Researcher: How does a binder cover greasy side chains on a helical surface while accommodating the charges around them? That is the problem on this MogA/MoaB family molybdenum cofactor biosynthesis protein from Mesoaciditogaceae.

The target: MKVAILTVSDRCSRNEMKDQNVETIKEMISGIGEVVAYEVVPDERELISRQLIFFCDDMKVDLVLTAGGTGFAPRDVTPEATKEIIEKEVPGIPEMMRVSTFFSKTHNSILSRATAGIRKSTLIVNLPGNPNGVREDLEVIMDILPLGISVLGGKPHNHAKLGDGTHDGT

The starting minibinder: HGASGADGEANIRKAKRILLPAVPFFKDFIRRALEDNSGLDDETLRELRRTIIKIPKKIYRKVAYKNNLNDDQADEVVEFMYRRLQ

This is the structural model for those sequences.
Amino acid sequence: MKVAILTVSDRCSRNEMKDQNVETIKEMISGIGEVVAYEVVPDERELISRQLIFFCDDMKVDLVLTAGGTGFAPRDVTPEATKEIIEKEVPGIPEMMRVSTFFSKTHNSILSRATAGIRKSTLIVNLPGNPNGVREDLEVIMDILPLGISVLGGKPHNHAKLGDGTHDGT
Amino acid sequence: HGASGADGEANIRKAKRILLPAVPFFKDFIRRALEDNSGLDDETLRELRRTIIKIPKKIYRKVAYKNNLNDDQADEVVEFMYRRLQ
């Protein structure tokens, strides 16, 4: 699968801090995909959304992983920027990431505002802004990403059986 | 190695006590995922179920290790919890 990484950080965008997440993400996804794009944007809603649209619409990547901007800080707007441009929500992904952290590390995972969604043929998943959080969250969902992307790319549906005129889904 | 004897048994009970309340949530998560994808063919739905159930199993194992269980004790907890997802 083709993967794009978007780091959302005011300090990284101004070269005031090294992106500590990009190598962790590259390492973890290397067995299931190839990183074909990497960009850094400040914590600004319009710039995040514009970059997400470019990855989805122009580059047509299969997966976008964002890092940062998912907490309660005043400038944390990555979930809102993501929700603005997705066509379908994928609530089960952030649910399982929060639940895993809740039971295995800290109840403070309920404060994560991370989201996931689909735009056209691209899955977008928000990750936290720190390497340990990135690793923990990707570990939870790593096994389902190949299947999810395959289905998104047009794996056959049961639609032909339903459309043969013999039965509805009741 | 994990703890043995009474301490090992207490740690197993603690892990189960932490995880038992999550069983309805994981069952509901699996159910919603399968319902939302009910238009997929039967083979793909079986693959989805096999894959998505790995998520609760990973979480069960993480909690077991956090509670000082060794691999065999963690296997007991994971199997105990997995049977409740069926």
């Amino acid at each position: 699968m083709k993967v794009a990484i978007l780091t959302v950080s005011d300090r990284c965008s101004r070269n005031e801090m090294k992106d500590q997440n990009v190598e962790t993400i590259k390492e973890m996804i290397s067995g299931i995909g190839e990183v074909v794009a990497y960009e850094v944007v400040p914590d600004e809603r319009e710039l995040i959304s514009r970059q997400l649209i470019f990855f989805c619409d122009d580059m047509k990547v299969d997966l976008v992983l964002t890092a940062g901007g998912t907490g309660f800080a005043p400038r944390d707007v990555t979930p809102e920027a993501t929700k603005e441009i997705i066509e379908k929500e994928v609530p089960g992904i952030p649910e399982m990431m929060r639940v895993s952290t809740f039971f295995s590390k800290t109840h403070n995972s309920i404060l994560s505002r991370a989201t996931a969604g689909i735009r056209k043929s691209t899955l977008i998943v928000n990750l936290p802004g720190n390497p340990n959080g990135v690793r923990e969250d990707l570990e939870v969902i790593m096994d389902i990403l190949p299947l999810g992307i395959s289905v998104l790319g047009g794996k056959p549906h049961n639609h032909a059986k339903l459309g043969d005129g013999t039965h509805d889904g009741t | 190695h994990g703890a043995s004897g009474a301490d090992g048994e207490a740690n197993i009970r603690k892990a189960k006590r932490i995880l038992l309340p999550a069983v309805p949530f994981f069952k509901d998560f699996i159910r919603r995922a399968l319902e939302d994808n009910s238009g997929l063919d039967d083979e793909t739905l079986r693959e989805l179920r096999r894959t998505i159930i790995k998520i609760p199993k990973k979480i069960y194992r993480k909690v077991a290790y956090k509670n000082n269980l060794n691999d065999d004790q963690a296997d007991e907890v994971v199997e105990f919890m997995y049977r409740r997802l069926q």

Modeller: Every structure and change in binding here comes from computation, not measurement. The binder has 86 residues, so any higher number belongs to the target. Each candidate is compared with the template, the best design so far.

Researcher: Binder I59, in helix 2, rests against target S100. Before I order I59V, does it hurt binding?

Modeller: No, it is predicted to help. Valine keeps S100, while binder P21 and F25 gain contact with F103, so the smaller side chain may let the helices settle differently. V59 enters the template.

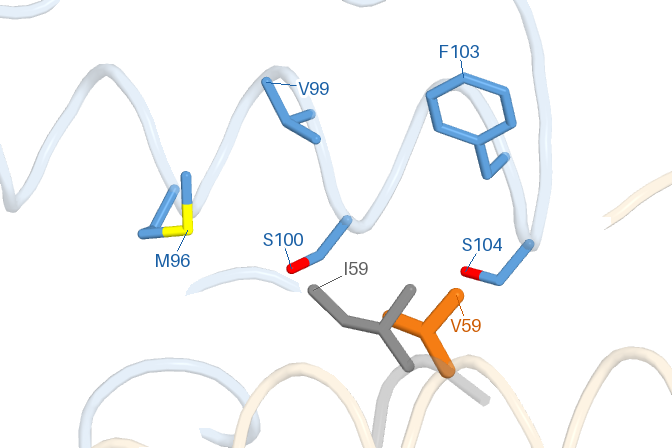
I59V near M96, S100 and F103, with the old side chain gray, the new one orange and target residues blue. These views use one predicted model apiece and draw its polar contacts as dashes; the text goes by what most predictions agree on, which may be fewer bonds.

Researcher: R32 forms a salt bridge with E95, and I55 touches M96 and V140. Should R32Q with I55L improve things?

Modeller: No, expect a steep decline. Q32 loses the bridge and L55 moves to I144. Either lost charge pairing or altered packing could be responsible.

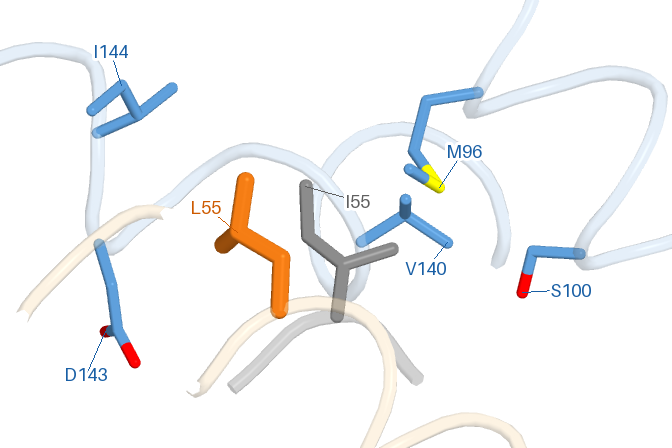
I55L among target M96, V140 and I144.

Researcher: E47 and L48 both lean on L147. Would E47H with L48I be worse or better?

Modeller: Neither, as modelled, so the template stays. Both replacements still reach L147, which seems tolerant of different partners.

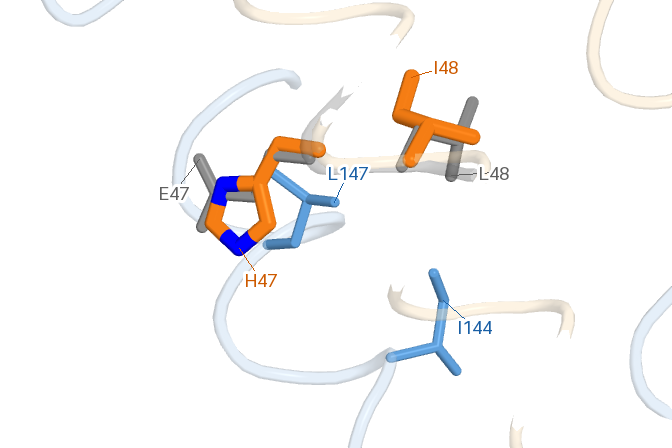
E47H and L48I beside target I144 and L147.

Researcher: P21 touches F103, and K66 hydrogen-bonds to the S104 backbone. Does P21G with K66V hurt?

Modeller: Yes, predicted binding suffers badly. Glycine leaves F103 and may loosen helix 1, while valine only grazes S104 and cannot supply that side-chain hydrogen bond.

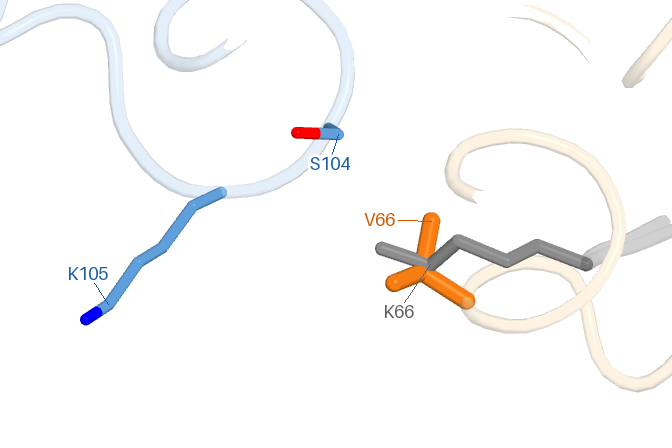
K66V beside target S104 and K105.

Researcher: V59 sits on S100, while M81 in helix 3 has no lasting target contact. Should V59I with M81V help?

Modeller: No, expect a large drop. Isoleucine keeps S100, but P21 and F25 lose F103. Undoing the earlier gain probably contributes, and M81V may disturb the binder's own fold.

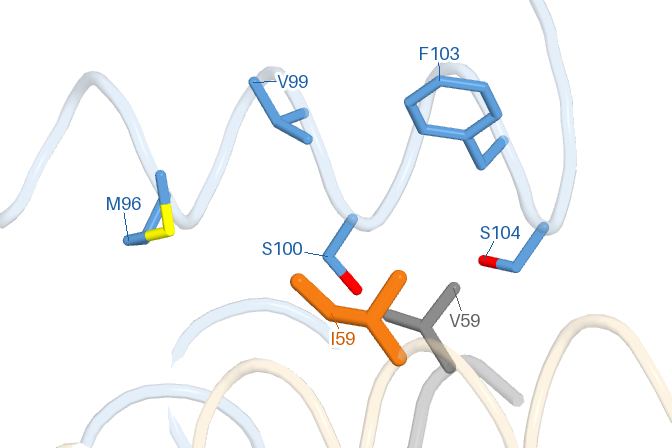
V59I near target M96, S100 and F103.

Researcher: P21 and F25 share F103, and F25 also covers V99. Is P21Q with F25S better or worse?

Modeller: Worse, by prediction. Glutamine holds F103, but serine merely brushes M96 and V99. Losing the aromatic ring's hydrophobic cover is the likelier cause.

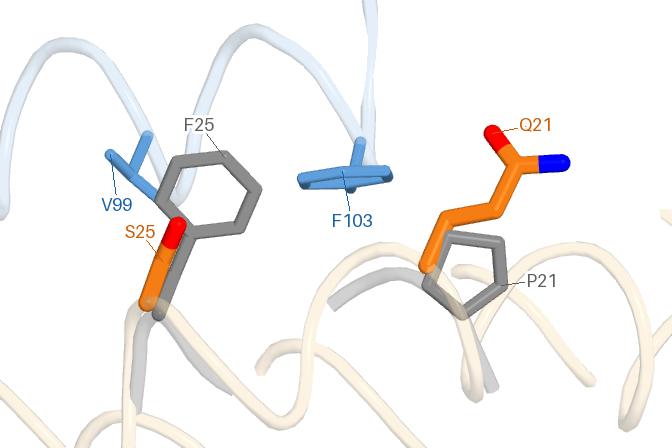
F25S and P21Q against target V99 and F103.

Researcher: K58 pairs with D143 and hydrogen-bonds to the E139 backbone. Before I order K58G, does it cost anything?

Modeller: Yes, a great deal of predicted binding. Both interactions vanish, and binder K54 and K66 also lose contacts. This acidic patch appears to need the lysine, though glycine may also weaken the helix.

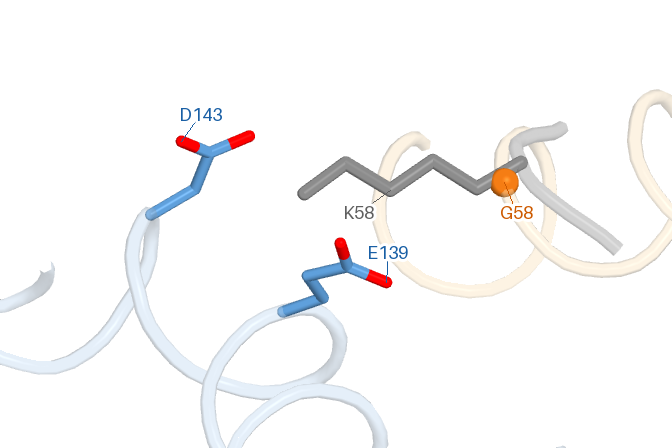
K58G facing target E139 and D143.

Researcher: I52 meets I144, while V63 skims F103 and S104. If we introduce I52Y and V63I, should we expect improvement?

Modeller: No, expect a sharp decline. Tyrosine keeps I144 and I63 presses closer to F103 and S104, but the binder shifts on the target, perhaps because the added bulk doesn't fit.

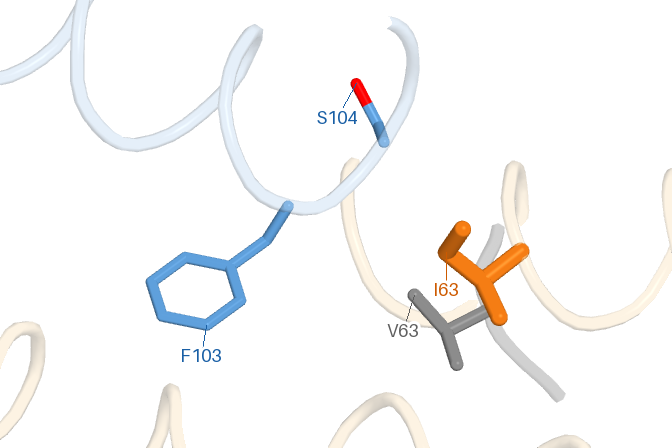
V63I beside target F103 and S104.

Researcher: A22 lies against F103, and K58 holds E139 and D143. Would A22K with K58F be worse or better?

Modeller: Much worse, as computed. K22 still touches F103, and F58 lies on E139 and V140 without the salt bridge or hydrogen bond. Packing apparently cannot replace those, though K22 may also crowd its neighbours.

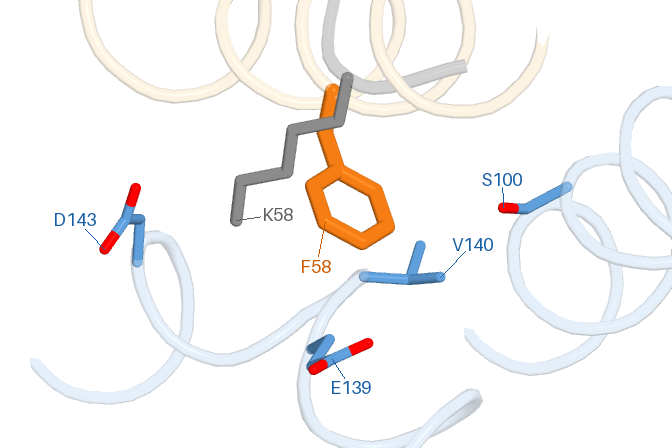
K58F near target E139, V140 and D143.

Researcher: P56 makes no consistent target contact, and V59 touches S100. Does P56I with V59I hurt?

Modeller: No, it is predicted to help, and both edits join the template. I56 brushes M96, while I59 reaches M96 and S100. Since isoleucine at 59 fares worse in the earlier comparisons, I suspect removing proline from helix 2 steadies it and changes what fits.

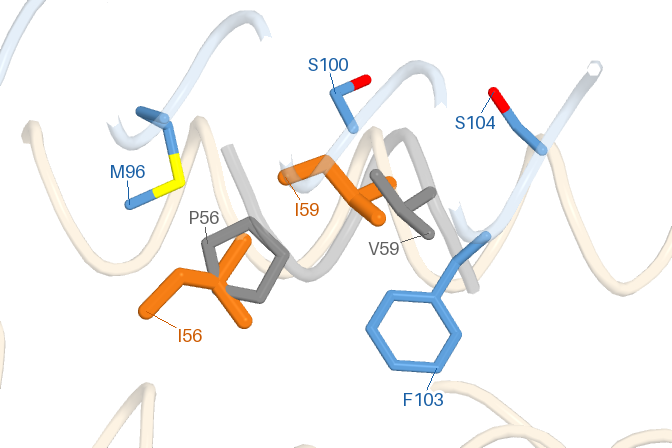
V59I and P56I near target M96, S100 and F103.

Researcher: I18 grazes F103, and F29 covers G92, E95 and M96. Should I18S with F29Y improve the binder?

Modeller: Yes, improvement is expected, and both carry forward. S18 still grazes F103. Tyrosine keeps the ring's contacts and adds a hydrogen bond to the G92 backbone, a plausible source of the gain, though the edits aren't separated.

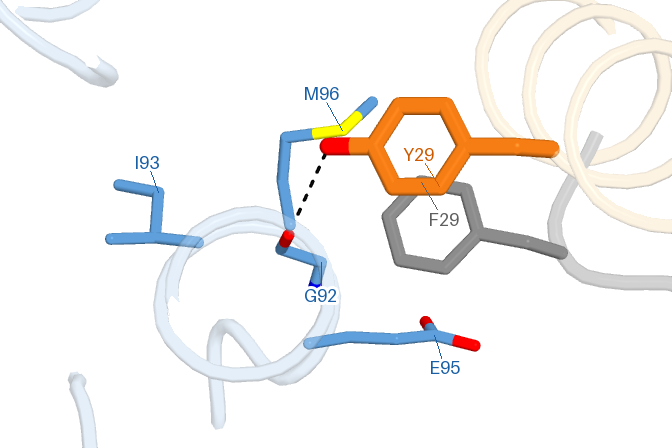
F29Y against target G92, E95 and M96.

Researcher: Given that hydrogen bond and ring packing, would Y29E be worse or better?

Modeller: Far worse, in the prediction. Glutamate keeps M96 but loses G92 and puts a negative charge beside E95, which probably repels it.

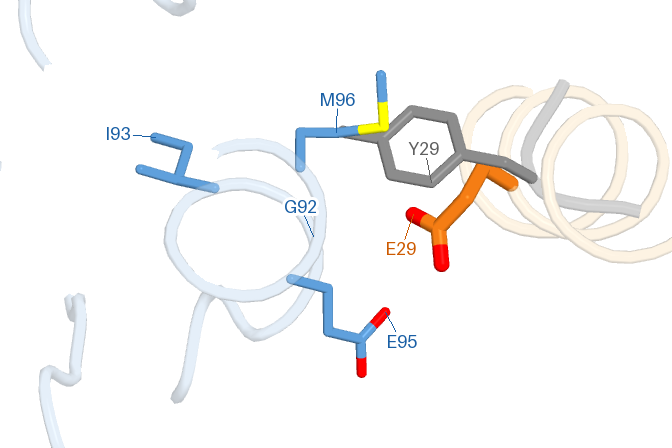
Y29E against target G92, E95 and M96.

Researcher: I53 has no regular target partner, and I59 rests on S100. Does I53V with I59L hurt?

Modeller: No, the pair is predicted to be essentially neutral, and the template stays. V53 remains off the target, while leucine keeps S100 and adds F103 with no evident benefit.

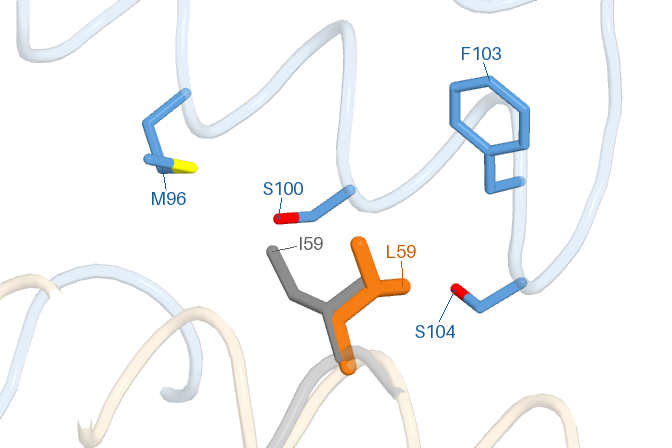
I59L near target S100 and F103.

Researcher: In the binder's loop, G39 makes a backbone-to-backbone hydrogen bond with N158. Terminal Q86 has no stable contact. Should G39D with Q86S help?

Modeller: No, expect no meaningful change, so neither is kept. Neither new residue engages the target, suggesting that this hydrogen bond is dispensable.

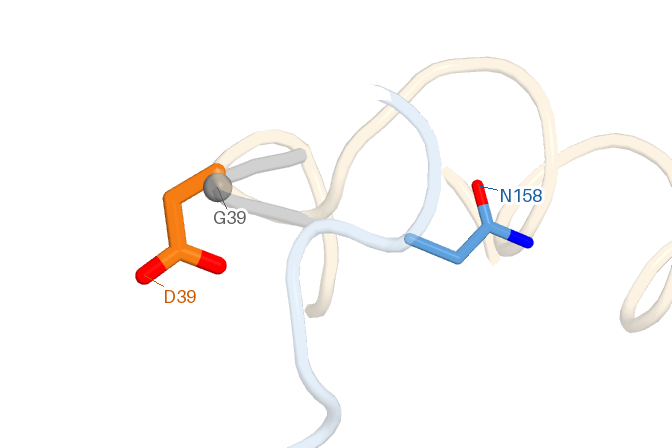
G39D beside target N158.

Researcher: Next door, L40 nestles against V151 and H157, while D42 stays off the target. Is L40A with D42E better or worse?

Modeller: Worse, as modelled. Neither replacement holds a contact, and alanine is probably too short to cover the patch that leucine fills.

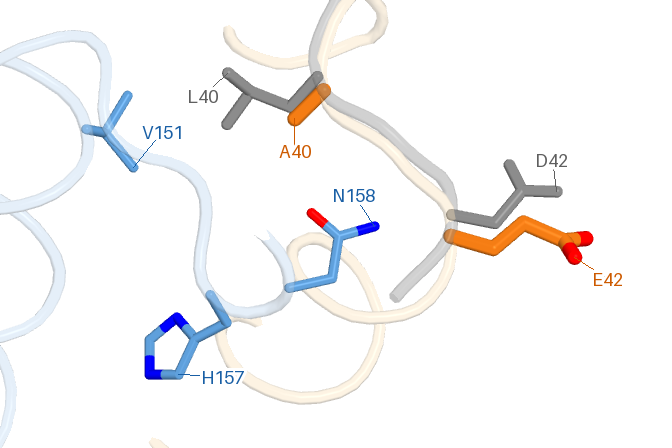
L40A and D42E near target V151, H157 and N158.

Researcher: S18 lightly touches F103, as R46 does L162. Before I order S18E with R46E, does binding suffer?

Modeller: No, predicted binding is about level, and the template stands. E18 still skims F103 and E46 leaves L162. Both positions seem peripheral enough to tolerate a change in charge.

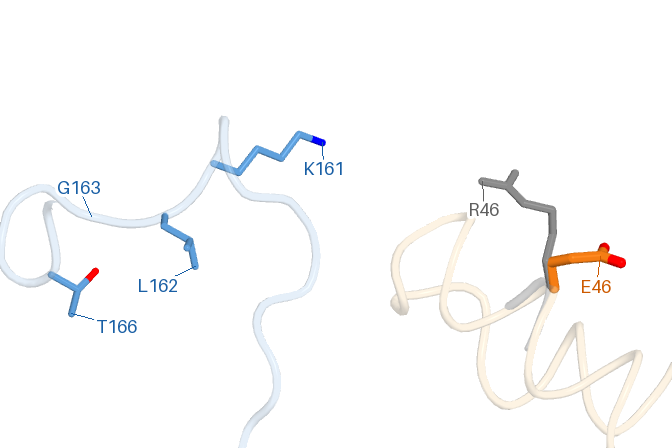
R46E near target K161 and L162.

Researcher: A22 meets F103, and L40 meets V151 and H157. Should A22M with L40P bring improvement?

Modeller: No, expect a severe decline. Methionine retains F103, but proline loses H157 and hardly reaches V151. That echoes the loss with alanine, and a constrained loop or bulk at 22 may add to it.

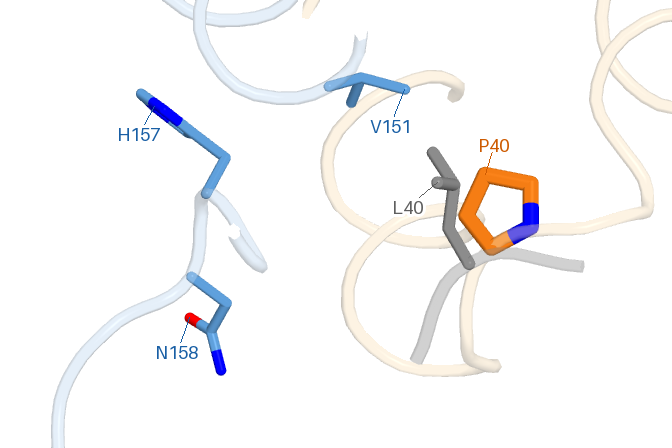
L40P near target V151 and H157.

Researcher: E43 just reaches K161, and R49 has no persistent contact. Would E43Q with R49T be worse or better?

Modeller: Neither, by prediction, so they aren't adopted. Q43 settles against N158, T49 stays off the target, and binder Y29 loses contact with E95. These may be small changes that offset each other.

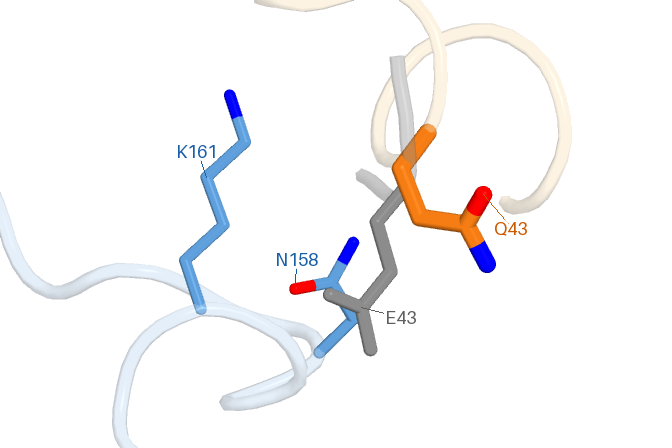
E43Q near target N158 and K161.

Researcher: Which design comes out best overall?

Modeller: The template carrying I18S, F29Y and P56I, with position 59 back at isoleucine. It is predicted to bind far better than the starting design.

Its sequence: HGASGADGEANIRKAKRSLLPAVPFFKDYIRRALEDNSGLDDETLRELRRTIIKIIKKIYRKVAYKNNLNDDQADEVVEFMYRRLQ

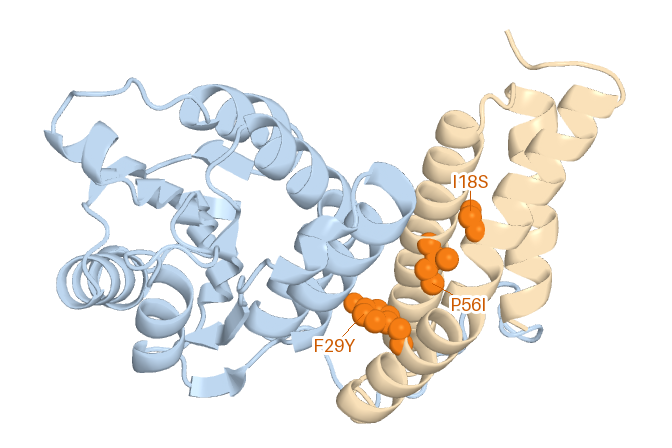
The final complex, with the target pale blue, the binder pale orange and side chains that differ from the start as orange spheres.

Researcher: So what does this target want from a binder?

Modeller: The predictions favor a hydrophobic centre bordered by matched polar groups. On helix 1, that means aromatic F25 and F26 over the M96 and V99 patch, small A22 against F103, and Y29 bonding to the G92 backbone. L40 in the loop covers V151 and H157, while helix 2 sets aliphatic L48, I55 and I59 against L147, M96 and S100. The preferred size at 59 seems to depend on its neighbours. Positive side chains should face the target's acids, most clearly K58 at D143 and probably R32 at E95.

They argue against an acid at 29, removing lysine at 58, or shrinking 25 or 40. More tentatively, since those edits come in pairs, they disfavor proline at 56 and extra bulk at 22, 52 or 63.